# Editing a minibinder against a bacterial nucleotide binding domain protein

The target is a bacterial CobQ/CobB/MinD/ParA nucleotide binding domain-containing protein.

Target sequence: MKTIVIASQKGGAGKTTLAAHLAVTAEQEGAGPAVLIDTDPQGSLSAWWNSREADTPALASASLAELATKLEGLAAAGFKLAVIDTPPAITAAIRDVVKLADLVLIPTRPSPHDLRAVGSTVDIAQEAGRPFAFAVTQAKPTARLTVQAVAALSAHGAVAPAIVHDRVDYAASMVDGRTVSETDAKSRSAEEMRQLLSFVLERLHVKTKTKKKETV

Starting minibinder, 66 residues: MTPREKLEFLKRLFELSGPDDPNMRLYIARQLRRLYREARGDPEIRAEVLEYAKEFGLDYEVKFLQ

Computed backbone of the complex, before any changes:
Amino acid sequence: MKTIVIASQKGGAGKTTLAAHLAVTAEQEGAGPAVLIDTDPQGSLSAWWNSREADTPALASASLAELATKLEGLAAAGFKLAVIDTPPAITAAIRDVVKLADLVLIPTRPSPHDLRAVGSTVDIAQEAGRPFAFAVTQAKPTARLTVQAVAALSAHGAVAPAIVHDRVDYAASMVDGRTVSETDAKSRSAEEMRQLLSFVLERLHVKTKTKKKETV
Amino acid sequence: MTPREKLEFLKRLFELSGPDDPNMRLYIARQLRRLYREARGDPEIRAEVLEYAKEFGLDYEVKFLQ
């Protein structure tokens, strides 16, 4: 089983939205069985999942202290991918969560304030010896701040080439327990999630059913 | 997965993930209900799904999830 930890220093960077969308897209692309892990028992991820009619991905509950044992049980049961949505606040316990990651995915808004705050999350991933990558989230269509954000983030580590734009359909799709790839699989938002997932799965060395044939 | 393989996966998942995880219980119940619907031509699998739902205390969750 491969484990993605979604972590950031700032609330509102879209961790819950990203976790839900990546796990649903992973099931659609044949990288499942996938499990979402909500580390906040009253968190937004559980509320979204409980409004959901579709049967996949799975949802598990775990405290930060229980995560390692829960992941062992889920792997033994046959899950291929775990996506962990971390609490919005950085605590001492987050270091232990990051140690469990095969990849730390760091959603970052292209604002100067958010860009100045990434250093502590990067330090935690580096101290744990864990691979990490950035996902630019809530990007406006005009590219100047996005280009500057990619340049700034690239000084720290890999940046996903797929940019997650600021679109109302991300939030709108989640009102009834769905994602953008379920409301409109042909939307630009759905394509962004597939591209982001493709980048993440390549970093994890995970195969998909729909992966196009390489000519090399 | 075959219906048999899915049933064994859900049984193993319940045992390994702990019966006290309310989100995992709901997931397993939803998957058992789907498996029951899909196994119309297999009365043995349908009987086992109902047996496991009852044994694990999931019969209400399976019923209410439709």

All structures and binding outcomes here are computed rather than measured, so they may be mistaken.

1. The first edit is Y27M, made on the starting design, which is the parent sequence until a variant outranks it. In the binder's second helix, Y27 rests against the target's W49 and A58. The variant ranks lower. It cannot be placed reliably on the target, so its contacts are unknown, but a flexible methionine may be a poor substitute for a broad, rigid ring beside tryptophan.

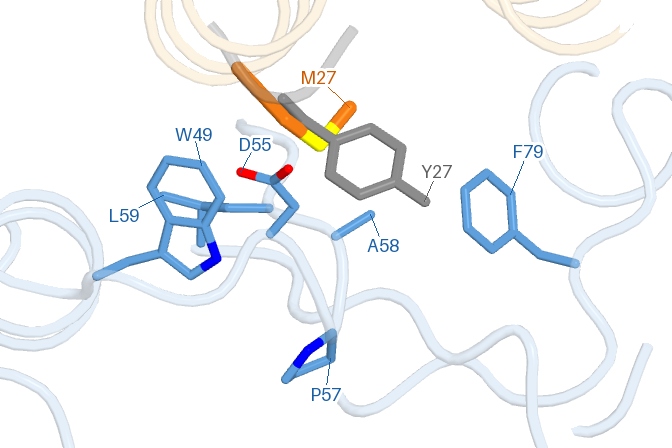
Y27M, with the old side chain in gray, the new one in orange, and target residues including W49, D55 and A58 in blue. Each close-up shows one of several predicted models, with close polar atoms joined by dashes; the discussion ignores those that don't recur across predictions.

2. L26M and Q31Y arrive together in the second helix, where L26 touches the target's W49 and Q31 hydrogen bonds to the backbone of target D55. The ranking is essentially unchanged, and neither edit is kept. M26 still meets W49, while Y31 finds no lasting partner. The bond from Q31 may be dispensable, although the two edits could offset each other.

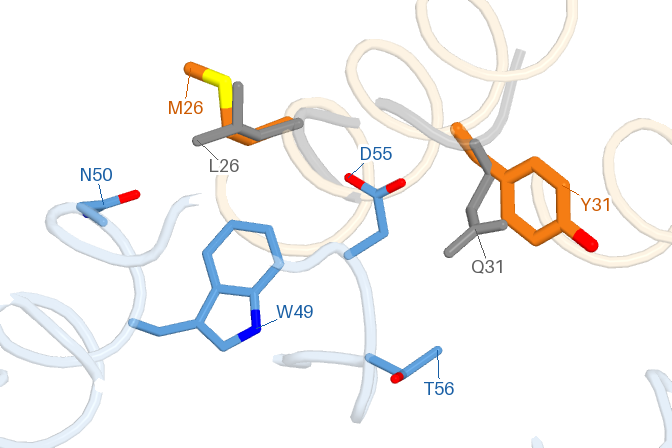
L26M and Q31Y beside target residues W49, N50, D55 and T56.

3. N23D changes an asparagine early in the second helix that lies against the target's L59 and hydrogen bonds to its S61. This variant ranks lower than the parent sequence, with no dependable model of the complex. Aspartate has nearly the same shape, so the likely cost is its negative charge or its inability to donate a side-chain hydrogen bond.

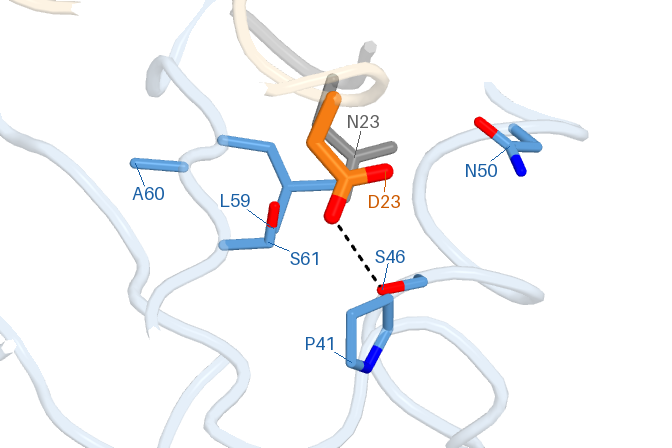
N23D among target residues including S46, L59, A60 and S61.

4. S17A sits in the loop between the binder's first two helices, where the serine's backbone hydrogen bonds to target K70. The variant ranks higher and becomes the parent sequence. A17 keeps that bond and adds contact with target L74, while binder N23 now reaches target A60. Shedding a hydroxyl plausibly suits a spot next to a nonpolar leucine.

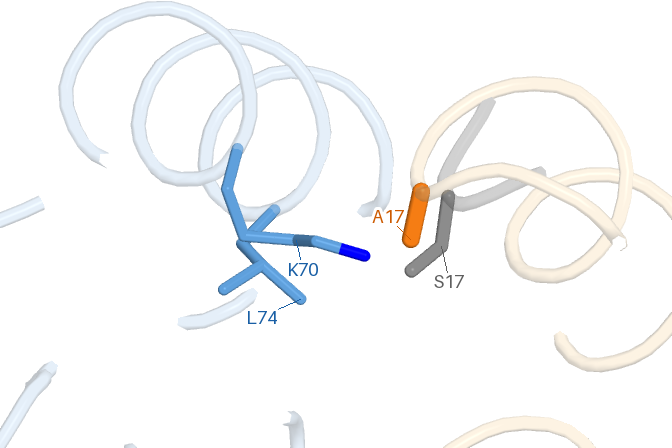
S17A with the target's K70 and L74.

5. M24Y replaces a second-helix methionine that leans on A60, in a strand of the target. The result ranks far lower. No trustworthy bound arrangement emerges, so the explanation is tentative: a stiff ring with a polar tip may not fit the space that methionine occupies.

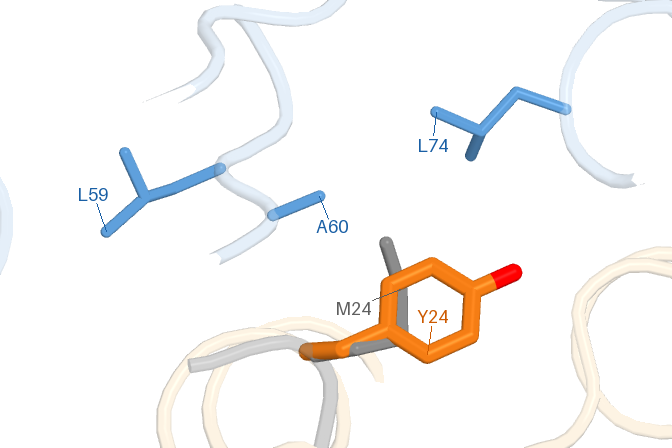
M24Y near the target's L59, A60 and L74.

6. In the binder's first helix, L13M alters a leucine nestled against the target's A77 and F79. This variant falls far below the parent sequence, and how it would sit on the target is uncertain. Both side chains are hydrophobic, which suggests that leucine's branched shape matters here as well.

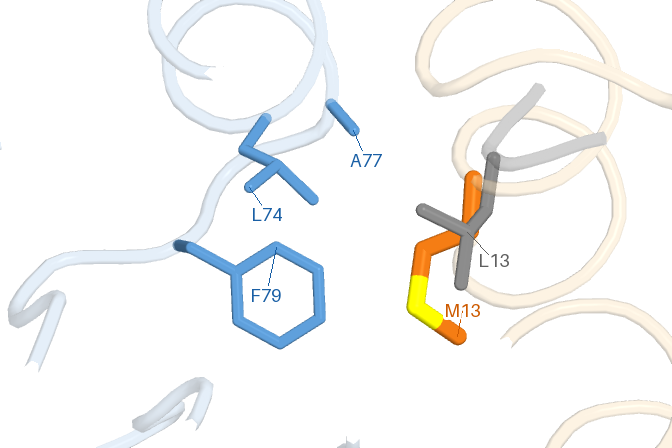
L13M facing target residues L74, A77 and F79.

7. Q31S shortens the second-helix glutamine that touches target D55 and hydrogen bonds to its backbone. It ranks higher, and the edit is carried forward. S31 only grazes D55, but binder Y27 now contacts that aspartate too. Serine may let the neighboring tyrosine settle more closely, since its own contact hardly explains the gain.

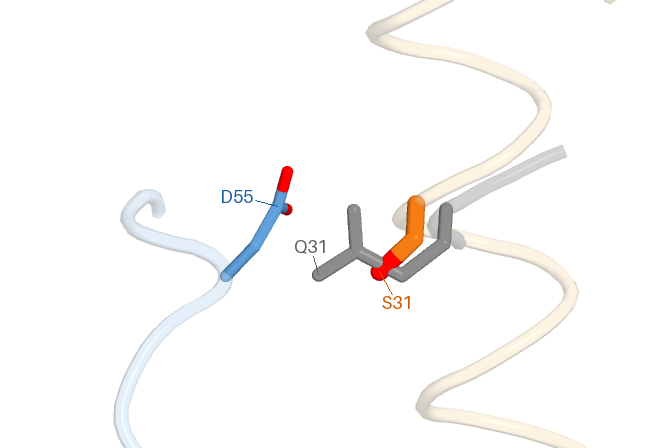
Q31S next to the target's D55.

8. Next comes M24L. In the parent sequence, M24 touches target A60 and shares a backbone-to-backbone hydrogen bond with target L59. Leucine ranks higher and is kept. It preserves both interactions and also reaches L74 on a target helix, so it probably fills the nonpolar space between strand and helix more snugly.

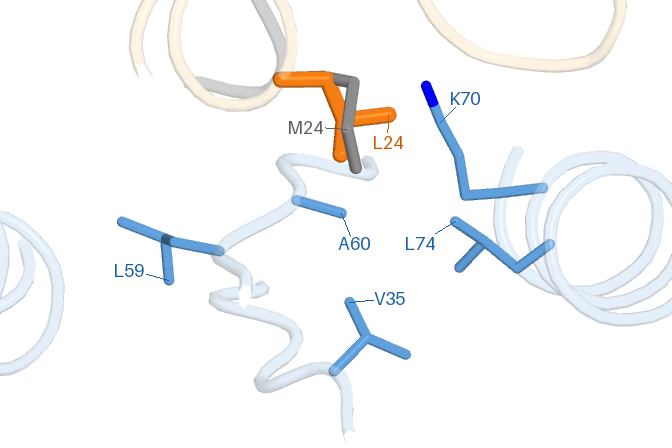
M24L among target residues including L59, A60 and L74.

9. S31Y puts a tyrosine where the binder's serine just brushes target D55. The variant ranks far lower. Y31 makes no consistent contact, binder K6 loses a salt bridge to D55, and binder F9 comes away from the target's P33 and G78. The ring may disturb how the first helix sits. Tyrosine carries no evident cost in variant 2, but there it replaces glutamine in a different background.

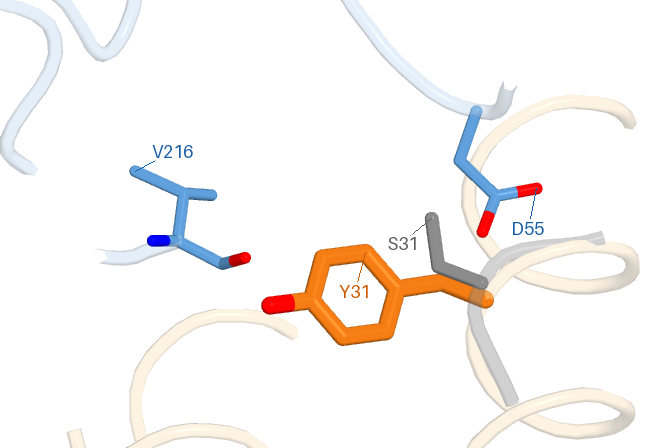
S31Y with target residues D55 and V216.

10. A17I enlarges the loop alanine, which touches the target's G73 and L74 and bonds through its backbone to target K70. The variant ranks about level with the parent sequence, so alanine stays. I17 only skims those residues, binder L16 loses G73, and binder S31 gains contact with target D55. The loop seems able to loosen its hold without a clear penalty.

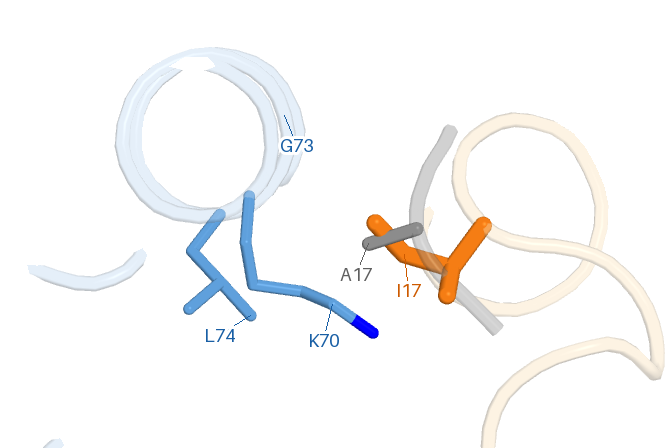
A17I alongside the target's K70, G73 and L74.

11. Y27L swaps out the second-helix tyrosine, which now lies against the target's W49, D55 and A58. The ranking drops sharply. Leucine touches the same residues, and binder R30 even gains a salt bridge to D55 and hydrogen bonds to the target backbone at E53 and A54. However, binder K6 loses its salt bridge to D55, and binder F9 loses the target's P33 and A77. Together with Y27M, this suggests that the tyrosine helps seat the whole binder.

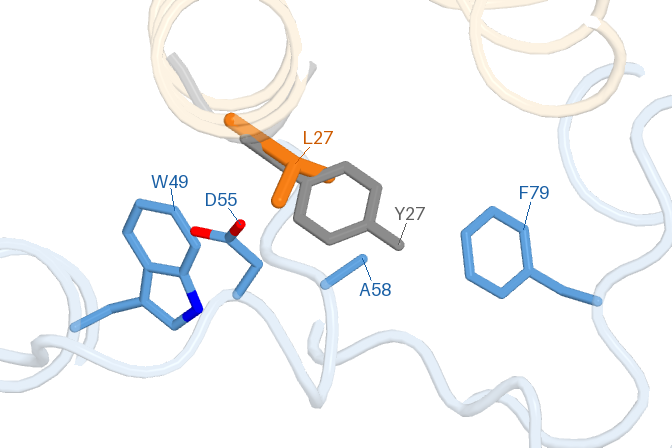
Y27L with target residues W49, D55, A58 and F79.

12. L16N and R30K change both helices at once. Binder L16 covers the target's G73, A76 and A77, while binder R30 touches target W49 and N50 and hydrogen bonds to their backbones and that of R52. The pair ranks higher, and both edits join the parent sequence. N16 retains G73 and A76, K30 touches the target's W49 and D55 while keeping the R52 bond, and binder A17 loses target L74. Lysine's positive charge near D55 may help, but the contacts do not clearly explain the gain, and neither edit can be credited alone.

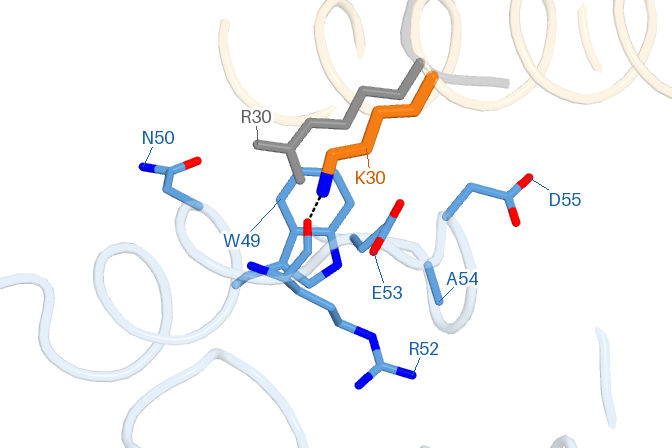
R30K beside target residues including W49, N50, R52 and D55.

13. N23G removes the side chain of a binder residue that now hydrogen bonds to the target's S46 and S61 and touches its L59 and A60. Glycine ranks lower. It makes only a backbone bond to S61. Binder D21 also loses a bond to S61 and binder R12 leaves target A77, though a little packing is gained elsewhere. As with N23D, the inference is that a neutral amide suits these target serines.

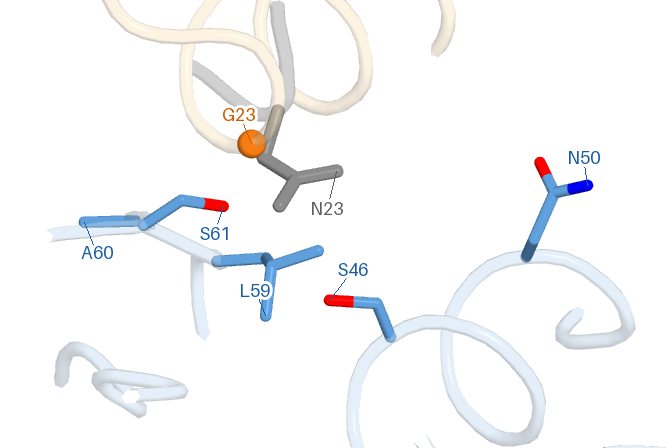
N23G near target residues including S46, L59, A60 and S61.

14. F9L and N16S both lie in the first helix. F9 spans the target's P33, A77, G78 and F79, and N16 meets its G73 and A76. The ranking hardly moves, leaving the parent sequence as it is. L9 keeps P33 and F79, S16 touches G73 and hydrogen bonds to its backbone, and binder Y27 picks up F79. The new interactions may compensate for what the smaller side chains give up.

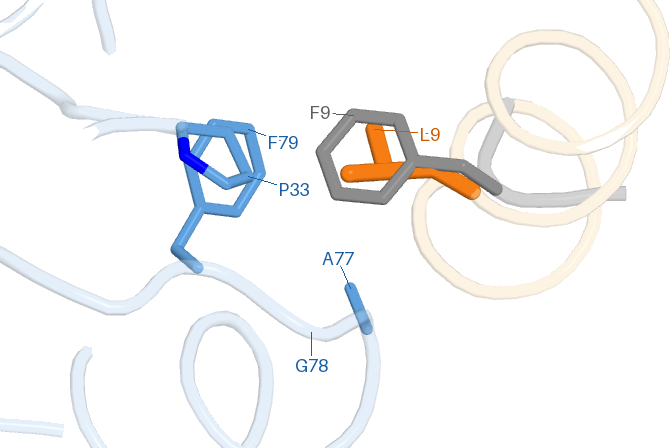
F9L with the target's P33, A77, G78 and F79.

15. A17K is paired with K30N. In the loop, A17 touches target G73 and bonds through its backbone to target K70, while binder K30 engages the target's W49, R52 and D55. This combination ranks far lower. K17 has no stable partner, N30 scarcely reaches D55, and binder D21 loses packing and a hydrogen bond at target S61. Repulsion from K70 or the loss of reach and charge at position 30 could be responsible, but the two cannot be separated.

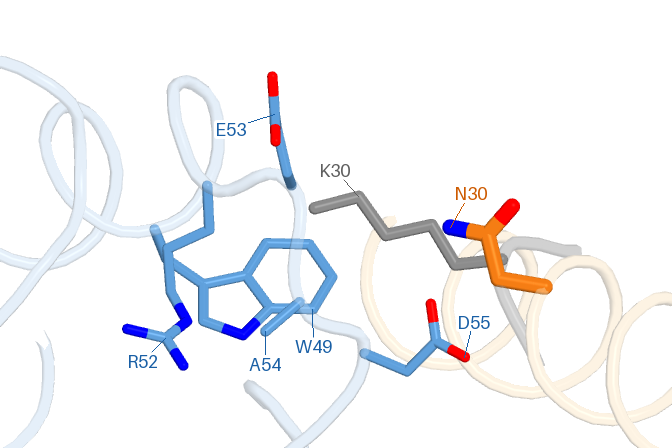
K30N among target residues including W49, R52 and D55.

16. L26A trims the second-helix leucine that rests on target W49. There is little change in rank, and the edit is not adopted. Alanine makes only glancing contact with the tryptophan. Since methionine also appears tolerated in variant 2, this position probably contributes little to predicted binding.

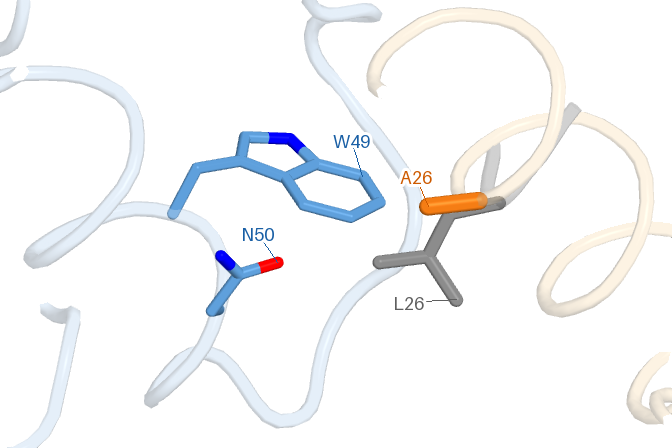
L26A next to target residues W49 and N50.

17. S31E replaces a binder serine that, in the current parent sequence, hydrogen bonds to target D55. The two designs rank about the same, so serine remains. E31 lies against D55 despite their shared negative charge, and binder A17 regains target L74. Added contact may balance the repulsion. Glutamate is about as large as glutamine, so small size alone seems an incomplete explanation for variant 7.

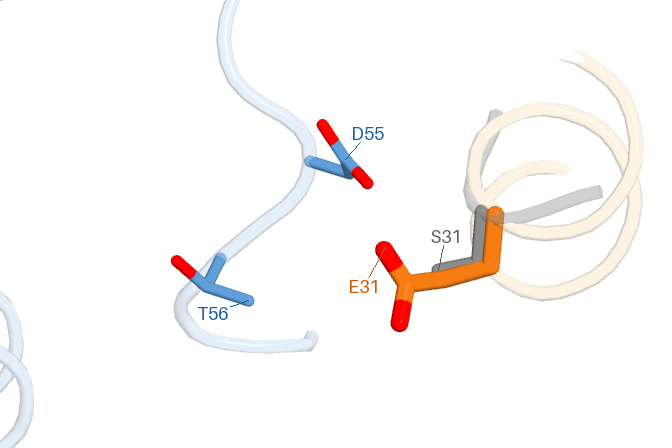
S31E beside the target's D55 and T56.

18. L24H changes the binder leucine that bridges the target's A60 and L74 and bonds backbone to backbone with its L59. Histidine ranks far lower. It touches target A60 and K70 but loses both L74 and the backbone bond, and binder D21 slips off A60. Alongside M24Y, this points to a site that prefers an aliphatic side chain to a polar ring.

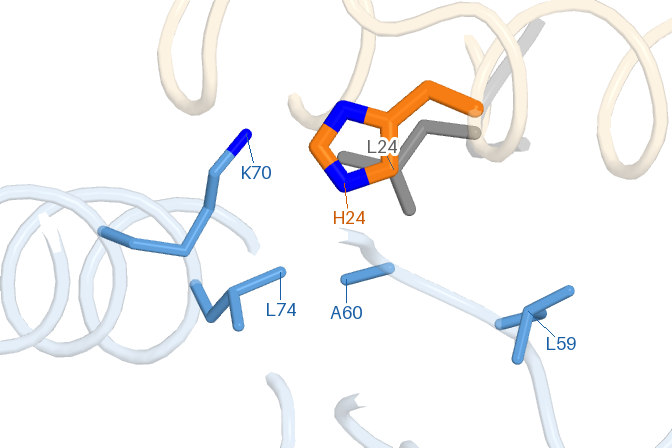
L24H with target residues L59, A60, K70 and L74.

The best design overall is variant 12, which carries L16N, S17A, M24L, R30K and Q31S. It ranks far higher than the starting design, and its interface is predicted with confidence.

Final sequence: MTPREKLEFLKRLFENAGPDDPNLRLYIAKSLRRLYREARGDPEIRAEVLEYAKEFGLDYEVKFLQ

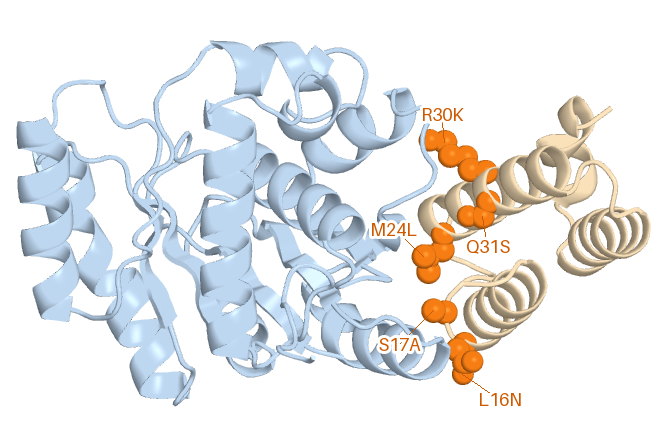
The final complex, with the target in pale blue, the binder in pale orange, and side chains that differ from the start as orange spheres.

The predictions favor a binder with closely fitted hydrophobic side chains: leucine at 13 against the target's A77 and F79, leucine at 24 between its A60 and L74, and tyrosine at 27 against its W49, D55 and A58. Polar contacts surround these. Asparagine at 23 bonds to the target's S46 and S61, and a long, positive side chain at 30 reaches the backbone of target R52, with lysine favored in combination with asparagine at 16. Binder D21 and R34 form modelled salt bridges to target K70 and D55 respectively, though neither is tested by an edit.

There is more latitude elsewhere on the binder: alanine or isoleucine at 17, serine or glutamate at 31, a smaller residue at 26, and smaller ones at 9 and 16 together. The predictions argue against methionine at 13, aspartate or glycine at 23, polar rings at 24, aliphatic replacements at 27, tyrosine in place of serine at 31, and lysine at 17 combined with asparagine at 30.